# Reading a binder interface on CheD, one mutant at a time

The target is a probable chemoreceptor glutamine deamidase, CheD, from Cytophagales, and the binder is a 91-residue minibinder.

Target sequence: MKRVILNIGDAHAVEGAATFTCFGLGSCIGLFLQDRTLDLSGGAHIMLPEDTTSSHACAGKYYNVRGAIDHLLKQFARKGSSLKSIRAKITGGANVIQSMYNVGSLNAESTLHHLTRRGVYIAATDVGGFESRTVNFNTHTGGLNITNPGRPGERTI

Starting binder sequence: SKERKKLLKKLKELYEEYLEENKEEIEKKAEEIFKASGITKEESEEHPGLVENVVFDLVQHKIYDNMTEEQREKFFKMSLKERIDFIKKNR

Here is the predicted structure of the unmutated complex.
Amino acid sequence: MKRVILNIGDAHAVEGAATFTCFGLGSCIGLFLQDRTLDLSGGAHIMLPEDTTSSHACAGKYYNVRGAIDHLLKQFARKGSSLKSIRAKITGGANVIQSMYNVGSLNAESTLHHLTRRGVYIAATDVGGFESRTVNFNTHTGGLNITNPGRPGERTI
Amino acid sequence: SKERKKLLKKLKELYEEYLEENKEEIEKKAEEIFKASGITKEESEEHPGLVENVVFDLVQHKIYDNMTEEQREKFFKMSLKERIDFIKKNR
Repeated sequence: MKRVILNIGDAHAVEGAATFTCFGLGSCIGLFLQDRTLDLSGGAHIMLPEDTTSSHACAGKYYNVRGAIDHLLKQFARKGSSLKSIRAKITGGANVIQSMYNVGSLNAESTLHHLTRRGVYIAATDVGGFESRTVNFNTHTGGLNITNPGRPGERTI
Repeated sequence: SKERKKLLKKLKELYEEYLEENKEEIEKKAEEIFKASGITKEESEEHPGLVENVVFDLVQHKIYDNMTEEQREKFFKMSLKERIDFIKKNR
């Protein structure tokens, strides 16, 4: 099975079976989209909650919520996907440094808001808290596997 | 748990030390990310915690980037204490 490592700012769509991996999501969001009717999946590792009009396509990196989501949806549309066939799973958004300015919350809220505004069905969420996450999205099963530092067991949503 | 919280605090302190050792590189990368994202200096000043979080995430990922894929797979299965020890040993 093909493995796609999503570094900060990556937003990639693939056809067929793959595993998307985000290592160590702190305040960042792991976003995973799937259209099972086309065997089409996408993933993004999003760092920033706000978007300005100038942030969409700088050097193929998509650091903010709007840029990453819009890029993935554009790639899905180019492959013939319709919004009604797309489902999303999101995770991350932790306040690891326990800052009063909770960027993780802002990232999660921005992601949920923009997905909703675009009309994308949100199938599962696992956001917030104080601990980083390492995640693997299996496009064949549609499962999003989540682990935290040193905790026994894992969970799939 | 309180023990887990203590270990997470130690890991955060270790990341702060790593930041100081790599400050110029990490701050330059953060500036590049903000510029690429259309975030002005004024906007970043309105959100003082944003810069702090970006810098922290970059430190974390610089540590991960210094690992092989095999090391990362093992690292993310380690206990918090083992992770702290691993980072110290491989600095």

The site on the target is built mostly from loops, with a few strand residues and one helix residue, Val103. Much of it is nonpolar: Phe23, Met47, Leu48, Val96, Ile97 and Pro149 all lie within the binder's reach. Charge is sparser, with Arg3, Glu131 and Arg151 as the main examples, and Ser27 offers a polar spot. In the starting model, the binder's first helix places Arg4 beside target Glu131 and Ile33 against Met47 and Tyr63. Its third helix covers the centre of the site, and its fourth reaches Phe23 and Arg3.

Structures and binding effects alike are computed here; none has been measured. Each mutant is compared with the reference, meaning the best design so far, which at first is the starting binder.

## 1. Lys12Val

Binder Lys12 sits on helix 1 and only grazes target Ile97. What happens when this long, charged side chain becomes a short, nonpolar one?

Result: Predicted binding is far stronger, and Val12 joins the reference. The new side chain lightly touches Val96 as well as Ile97. A nonpolar residue probably suits these nonpolar neighbours better than a charge does, though such slight contacts don't account for so large a gain.

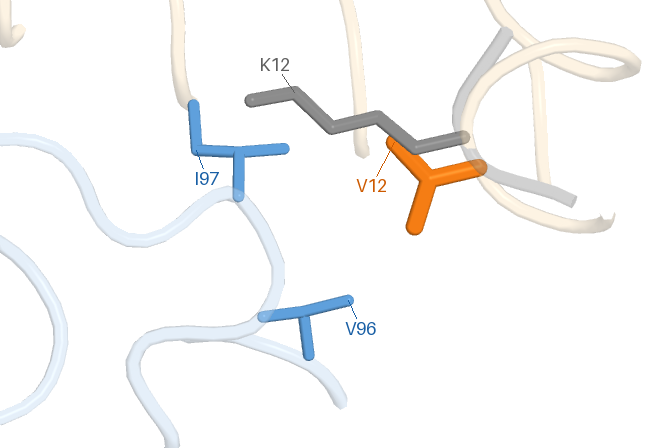
Close-up of Lys12Val, with the old side chain gray, the new one orange, and the target's Val96 and Ile97 blue. These views use one predicted model apiece and draw its polar contacts as dashes; some don't hold up in repeat predictions, and the text doesn't count them.

## 2. Asp57Asn

Binder Asp57, on helix 3, hydrogen-bonds to target Ser27. Does the bond need the negative charge, or will a neutral amide of similar size serve as well?

Result: The mutant underperforms the reference in silico, so Asp57 stays. Asn57 keeps the bond to Ser27 and also meets Met47. Elsewhere, binder Arg4 loses its hydrogen bond to the backbone of target Pro149 and its contact with Arg151. That shift may contribute to the loss, but the contacts at position 57 don't explain it.

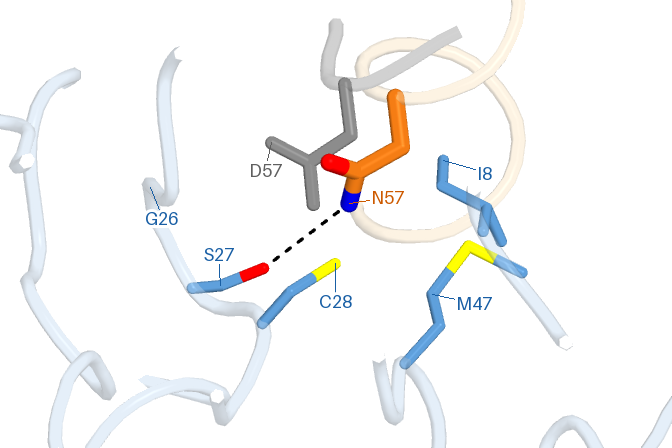
Close-up of Asp57Asn with the target's Ile8, Gly26, Ser27, Cys28 and Met47.

## 3. Leu50Ile and Arg72Ile

Two swaps arrive together. Binder Leu50, on helix 3, packs against target Tyr101 and Val103; Arg72, on helix 4, lies against Phe23. How does the interface respond when both become isoleucine?

Result: The pair is expected to hurt binding badly, and the reference is unchanged. Ile50 trades Tyr101 and Val103 for Pro49, while Ile72 still meets Phe23. Losing the Tyr101 and Val103 contacts may matter, but the two swaps can't be judged separately.

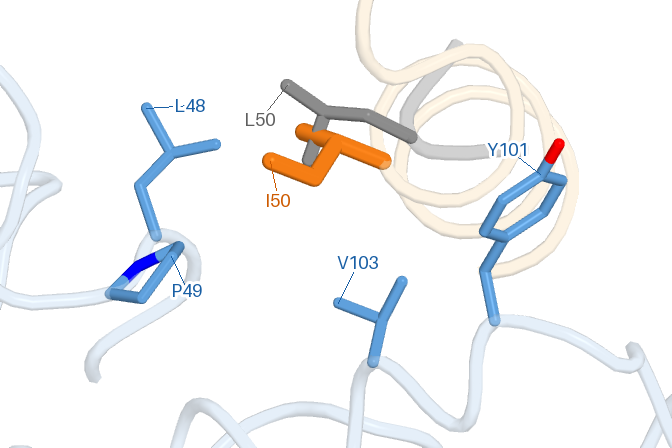
Close-up of Leu50Ile with the target's Leu48, Pro49, Tyr101 and Val103.

## 4. Asn53Trp and Glu73Asp

Binder Asn53, on helix 3, packs on target Ile97 and Val103. Glu73, on helix 4, forms a salt bridge with Arg3. What follows if Asn53 becomes a large aromatic and Glu73 is shortened to aspartate?

Result: Predicted binding is far weaker, and neither swap is kept. Yet Trp53 touches more of the target, reaching Ser27, Asn95, Ile97, Ser99 and Val103 and hydrogen-bonding to the backbone of Tyr101, and Asp73 keeps the salt bridge. Meanwhile, binder Ile39 loses Leu48 and His47 loses Tyr101. Perhaps the bulky tryptophan disturbs its surroundings, but the double mutant can't prove it.

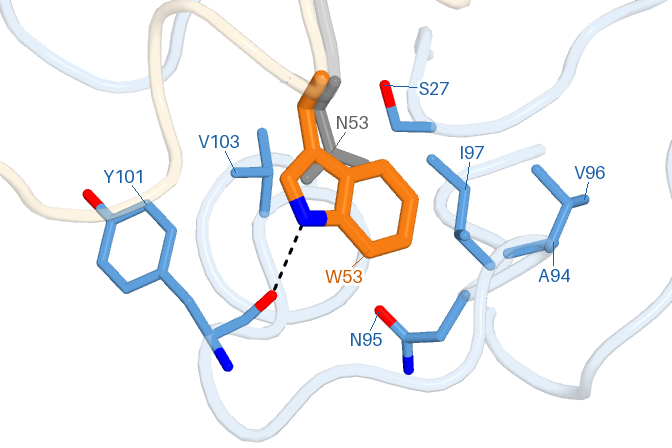
Close-up of Asn53Trp with the target's Ser27, Ala94, Asn95, Val96, Ile97, Tyr101 and Val103.

## 5. Arg72Lys

Binder Arg72 returns, this time alone, still resting on target Phe23. Does it matter which positively charged side chain does this job?

Result: Hardly at all: the mutant is predicted to bind about as well as the reference, which keeps Arg72. Lys72 makes the same contact with Phe23. The likely reason is that both side chains are long and positively charged.

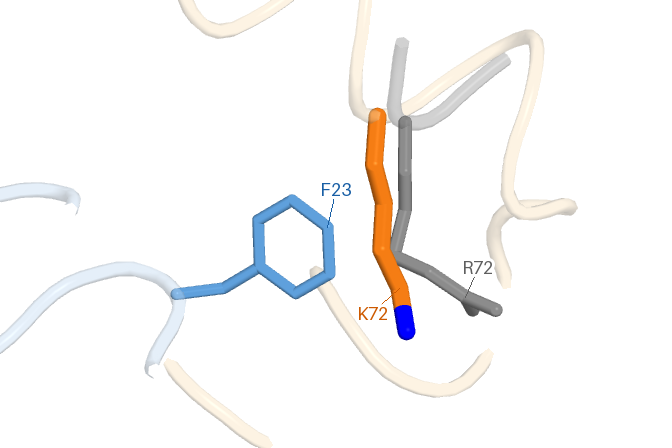
Close-up of Arg72Lys with the target's Phe23.

## 6. Ala36Val, Asn53Asp and Asp57Asn

Binder Ala36, on helix 1, packs on target Cys58. On helix 3, Asn53 packs on Ile97 and Val103, and Asp57 hydrogen-bonds to Ser27. How does the reference compare with a mutant that enlarges the first, gives the second a charge and removes the charge from the third?

Result: The triple mutant outperforms the reference in silico, and all three swaps are carried forward. Val36 reaches Tyr63 as well as Cys58. Asp53 gives up Ile97, keeps Val103 and gains a hydrogen bond to Ser27, which Asn57 also holds. The added nonpolar bulk and the second polar link to Ser27 could both help, but the gain belongs to the set.

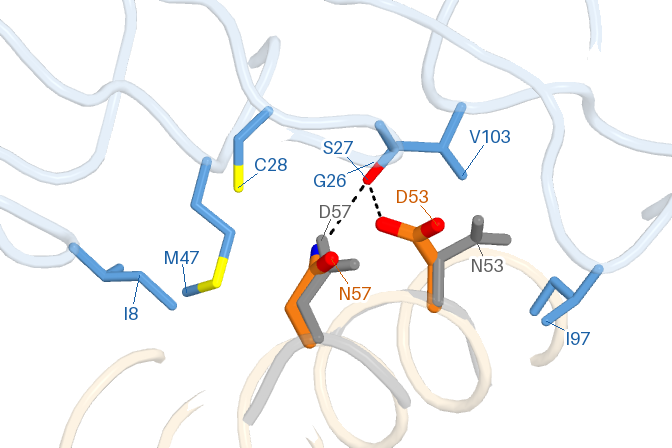
Close-up of Asn53Asp and Asp57Asn with the target's Ile8, Gly26, Ser27, Cys28, Met47, Ile97 and Val103.

## 7. Ser79Pro

Binder Ser79 lies in the loop before helix 5 and makes only slight contact with target Gly150. Can this loop accept a proline?

Result: The swap is predicted to impair binding, and Ser79 remains. Pro79 still grazes Gly150, and the backbones of binder Lys77 and Met78 gain hydrogen bonds with that glycine's backbone. Against this, Arg4 loses its links to Pro149 and Arg151. Proline's rigidity may have shifted the fit, though the contacts are mixed.

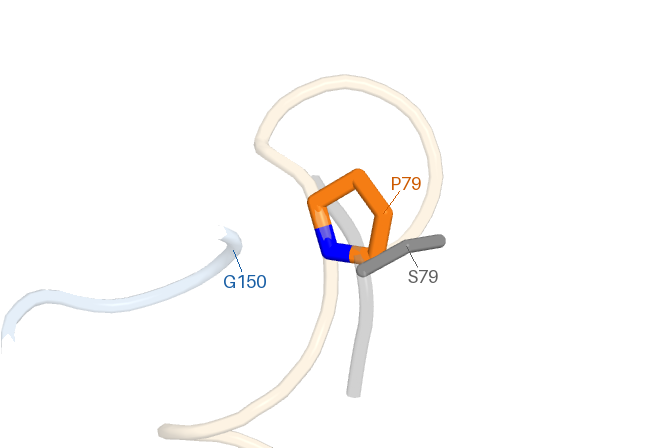
Close-up of Ser79Pro with the target's Gly150.

## 8. Asp53Leu, Val54Phe and Asn57Leu

Three helix 3 residues change at once. Binder Asp53 and Asn57 both hydrogen-bond to target Ser27, Asp53 also packs on Val103, and Val54 packs on Met47. Would a greasier surface serve better here?

Result: Predicted binding is far weaker, and the reference stands. Leu53 moves to Ser99 and Tyr101, Phe54 covers Met47, Leu48 and Val103, and Leu57 meets Cys28 and Met47. Both hydrogen bonds to Ser27 vanish, and Arg4 loses its salt bridge with Glu131. Leaving polar Ser27 without these partners is a plausible cost, though the three swaps aren't separated.

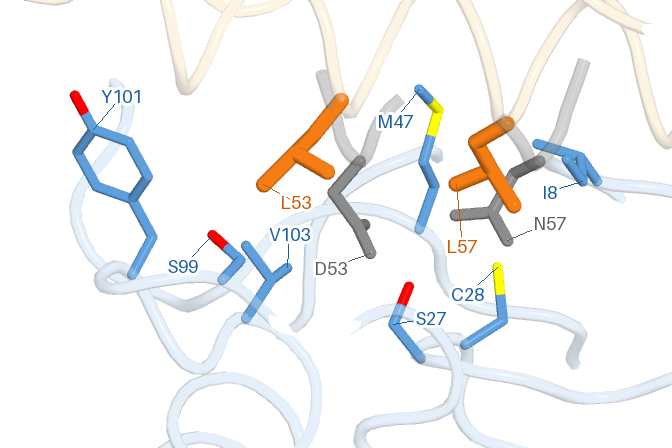
Close-up of Asn57Leu and Asp53Leu with the target's Ile8, Ser27, Cys28, Met47, Ser99, Tyr101 and Val103.

## 9. Leu50Phe, Glu73Arg and Met78Phe

Binder Leu50 packs on target Leu48 and Val103, Glu73 pairs with Arg3, and loop residue Met78 grazes Gly150. What if the first and last become phenylalanine while Glu73 reverses its charge?

Result: This mutant is expected to hurt binding, and none of its swaps is kept. Phe50 gains Pro49 and Tyr101, and Phe78 touches Gly150 as lightly as before. Arg73, however, has no lasting contact with the target. Placing a positive charge near Arg3 is a likely penalty, but not one this trio can isolate.

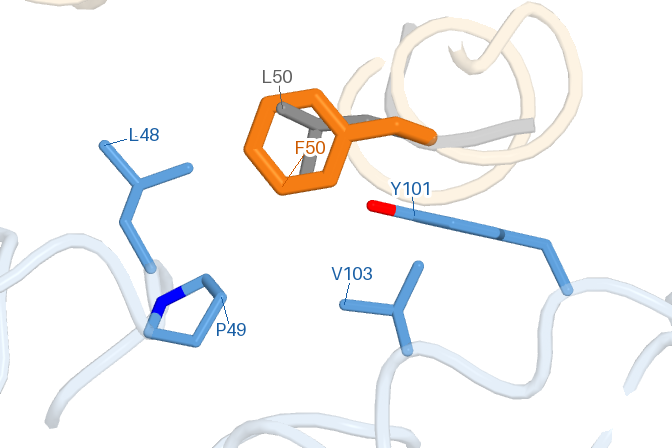
Close-up of Leu50Phe with the target's Leu48, Pro49, Tyr101 and Val103.

## 10. Phe56Met

Binder Phe56, on helix 3, packs on target Val96 and Ile97. Can a flexible, nonpolar methionine replace the aromatic ring?

Result: In silico the mutant underperforms, so Phe56 stays. Met56 holds no steady contact with the target, and both Val96 and Ile97 lose this partner. The likely reason is that methionine, though nonpolar, doesn't fill the space the ring did.

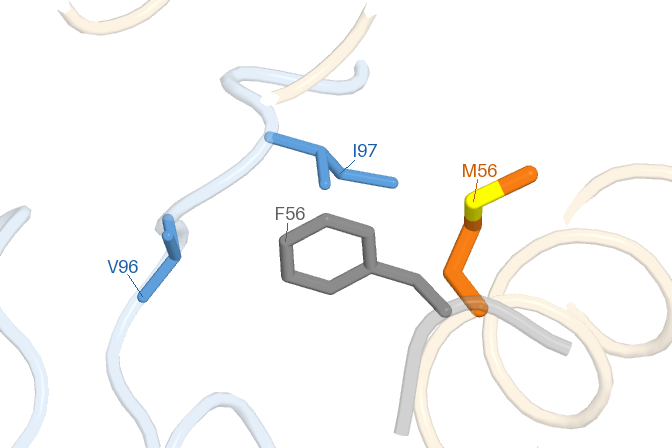
Close-up of Phe56Met with the target's Val96 and Ile97.

## 11. Arg4Met

Binder Arg4, on helix 1, forms a salt bridge with target Glu131 and hydrogen-bonds to the backbone of Pro149. It also packs on Arg151, despite the like charge. How much rests on its own charge?

Result: A great deal, by this prediction: binding is far weaker, and Arg4 is retained. Met4 packs on Gly150 instead. An uncharged side chain can't pair with Glu131, which probably accounts for much of the loss.

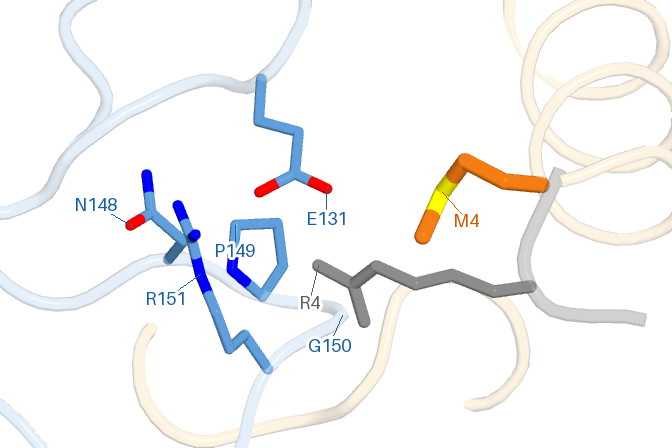
Close-up of Arg4Met with the target's Glu131, Asn148, Pro149, Gly150 and Arg151.

## 12. Leu8Phe, Asp65Glu and Arg83Tyr

Binder Leu8, on helix 1, packs on target Glu131. Asp65, at helix 3, grazes Asn7, and Arg83, on helix 5, packs on Pro149. What becomes of the complex when all three change?

Result: The mutant is predicted to impair binding severely, and the reference is unchanged. The model can't place this binder reliably on the target, so there are no new contacts to interpret. Nothing here shows which swap is responsible.

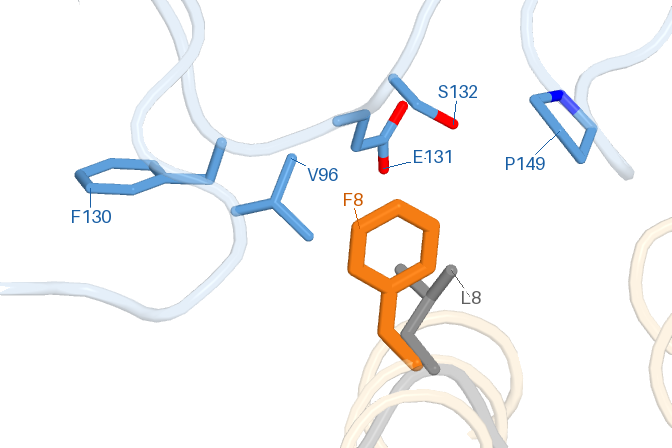
Close-up of Leu8Phe with the target's Val96, Phe130, Glu131, Ser132 and Pro149.

## 13. Asp65Pro

Now binder Asp65 changes alone. Its only contact is a slight one with target Asn7. Is a position with so little contact free to become proline?

Result: Apparently not: predicted binding is far weaker, and Asp65 stays. Again the binder has no reliable placement. Since proline fits poorly within helices, the swap may damage the binder's own shape rather than a contact with the target.

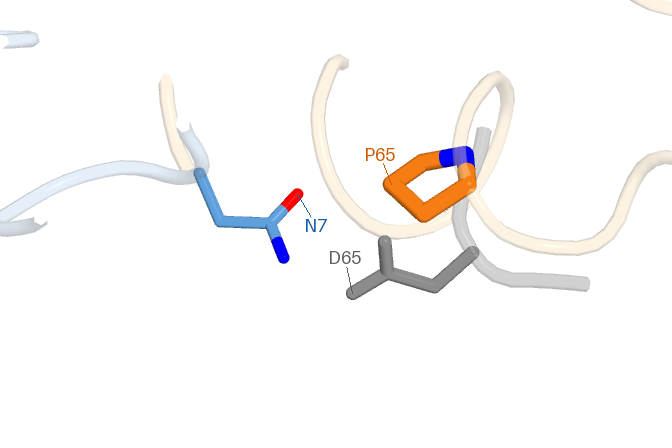
Close-up of Asp65Pro with the target's Asn7.

## 14. Arg4Val

Binder Arg4 still has its salt bridge to target Glu131, its hydrogen bond to the backbone of Pro149 and its contact with Arg151. What does a short, branched, nonpolar side chain do in its place?

Result: The swap is expected to hurt binding badly, and Arg4 is kept. Val4 only brushes Glu131. Like methionine, valine has no charge to offer Glu131, and it is also much shorter than arginine.

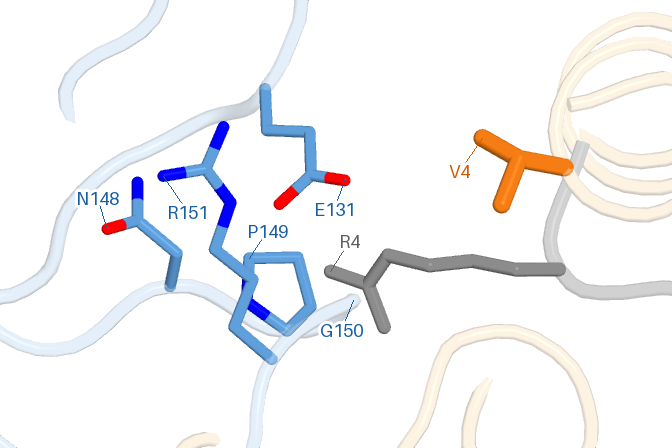
Close-up of Arg4Val with the target's Glu131, Asn148, Pro149, Gly150 and Arg151.

## 15. Leu58Tyr and Arg83Ala

Binder Leu58, on helix 3, lightly touches target Ile8, while Arg83 packs on Pro149. Can the interface absorb a larger, more polar residue at one site and a much smaller one at the other?

Result: Predicted binding is far weaker, and both swaps are dropped. The modelled placement is too uncertain to supply new contacts, so the cause remains open.

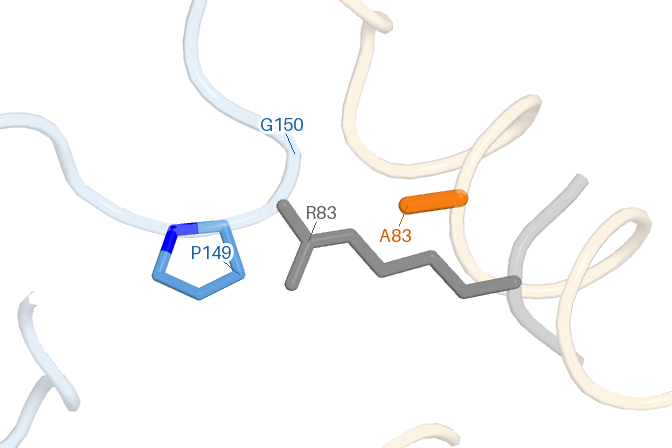
Close-up of Arg83Ala with the target's Pro149 and Gly150.

## 16. Glu69Leu and Arg72Lys

Binder Glu69, on helix 4, forms a salt bridge with target Arg3, near Arg72 on Phe23. What if Glu69 becomes nonpolar while Arg72 becomes lysine?

Result: The double mutant is predicted to improve binding, and both swaps enter the reference. Leu69 packs on Ile5 and Phe23, and Lys72 stays on Phe23. Glu73 still pairs with Arg3, so that charge keeps a partner. Nonpolar packing by Leu69 is the likelier source of the gain, since Arg72Lys alone made little difference earlier, but that test used a different reference.

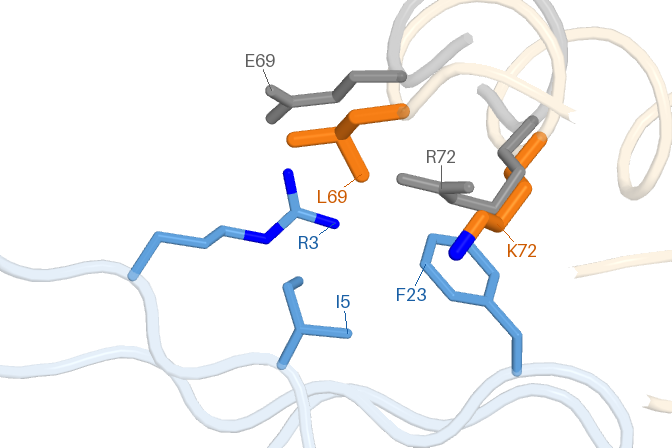
Close-up of Glu69Leu and Arg72Lys with the target's Arg3, Ile5 and Phe23.

## The final design

The last reference is the best design overall, with far stronger predicted binding than the start. It carries Lys12Val, Ala36Val, Asn53Asp, Asp57Asn, Glu69Leu and Arg72Lys.

Final binder sequence: SKERKKLLKKLVELYEEYLEENKEEIEKKAEEIFKVSGITKEESEEHPGLVEDVVFNLVQHKIYDNMTLEQKEKFFKMSLKERIDFIKKNR

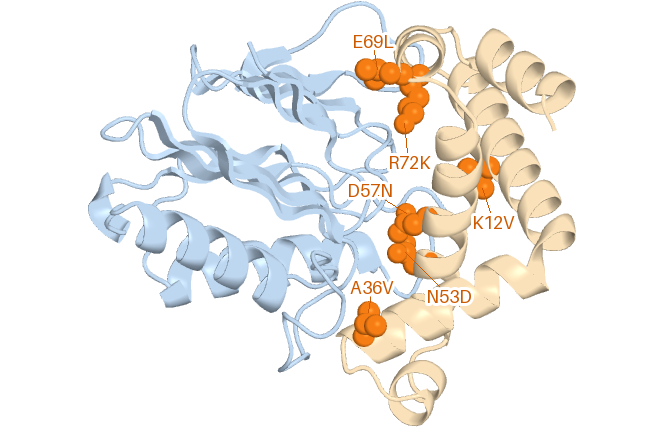
The whole final complex, with the target pale blue, the binder pale orange, and the side chains that differ from the start shown as orange spheres.

## What this target wants from a binder

The predictions most clearly favor a positive charge at binder position 4, facing target Glu131: methionine and valine each cost a great deal there. They also favor an aromatic ring at position 56, against Val96 and Ile97, where methionine falls short, and a small nonpolar residue rather than lysine at position 12.

Around Ser27, polar residues at positions 53 and 57 look preferable to leucine, but context matters. Asn57 alone is predicted to weaken binding, yet it belongs to a triple mutant that improves it. Valine at position 36 shares that uncertain credit.

On helix 4, the predictions favor leucine at position 69, beside Ile5 and Phe23, with lysine or arginine at 72 and glutamate at 73 facing Arg3. Leucine at position 50 is the safe choice, although isoleucine and phenylalanine were tested only alongside other swaps.

Proline is best avoided at positions 65 and 79, even though neither residue does more than graze the target. Extra contact isn't a reliable guide either: the mutant with Trp53 touches more of the target at that position, yet is predicted to bind far worse. Positions 8, 58 and 83 remain unresolved, since their swaps came only in groups.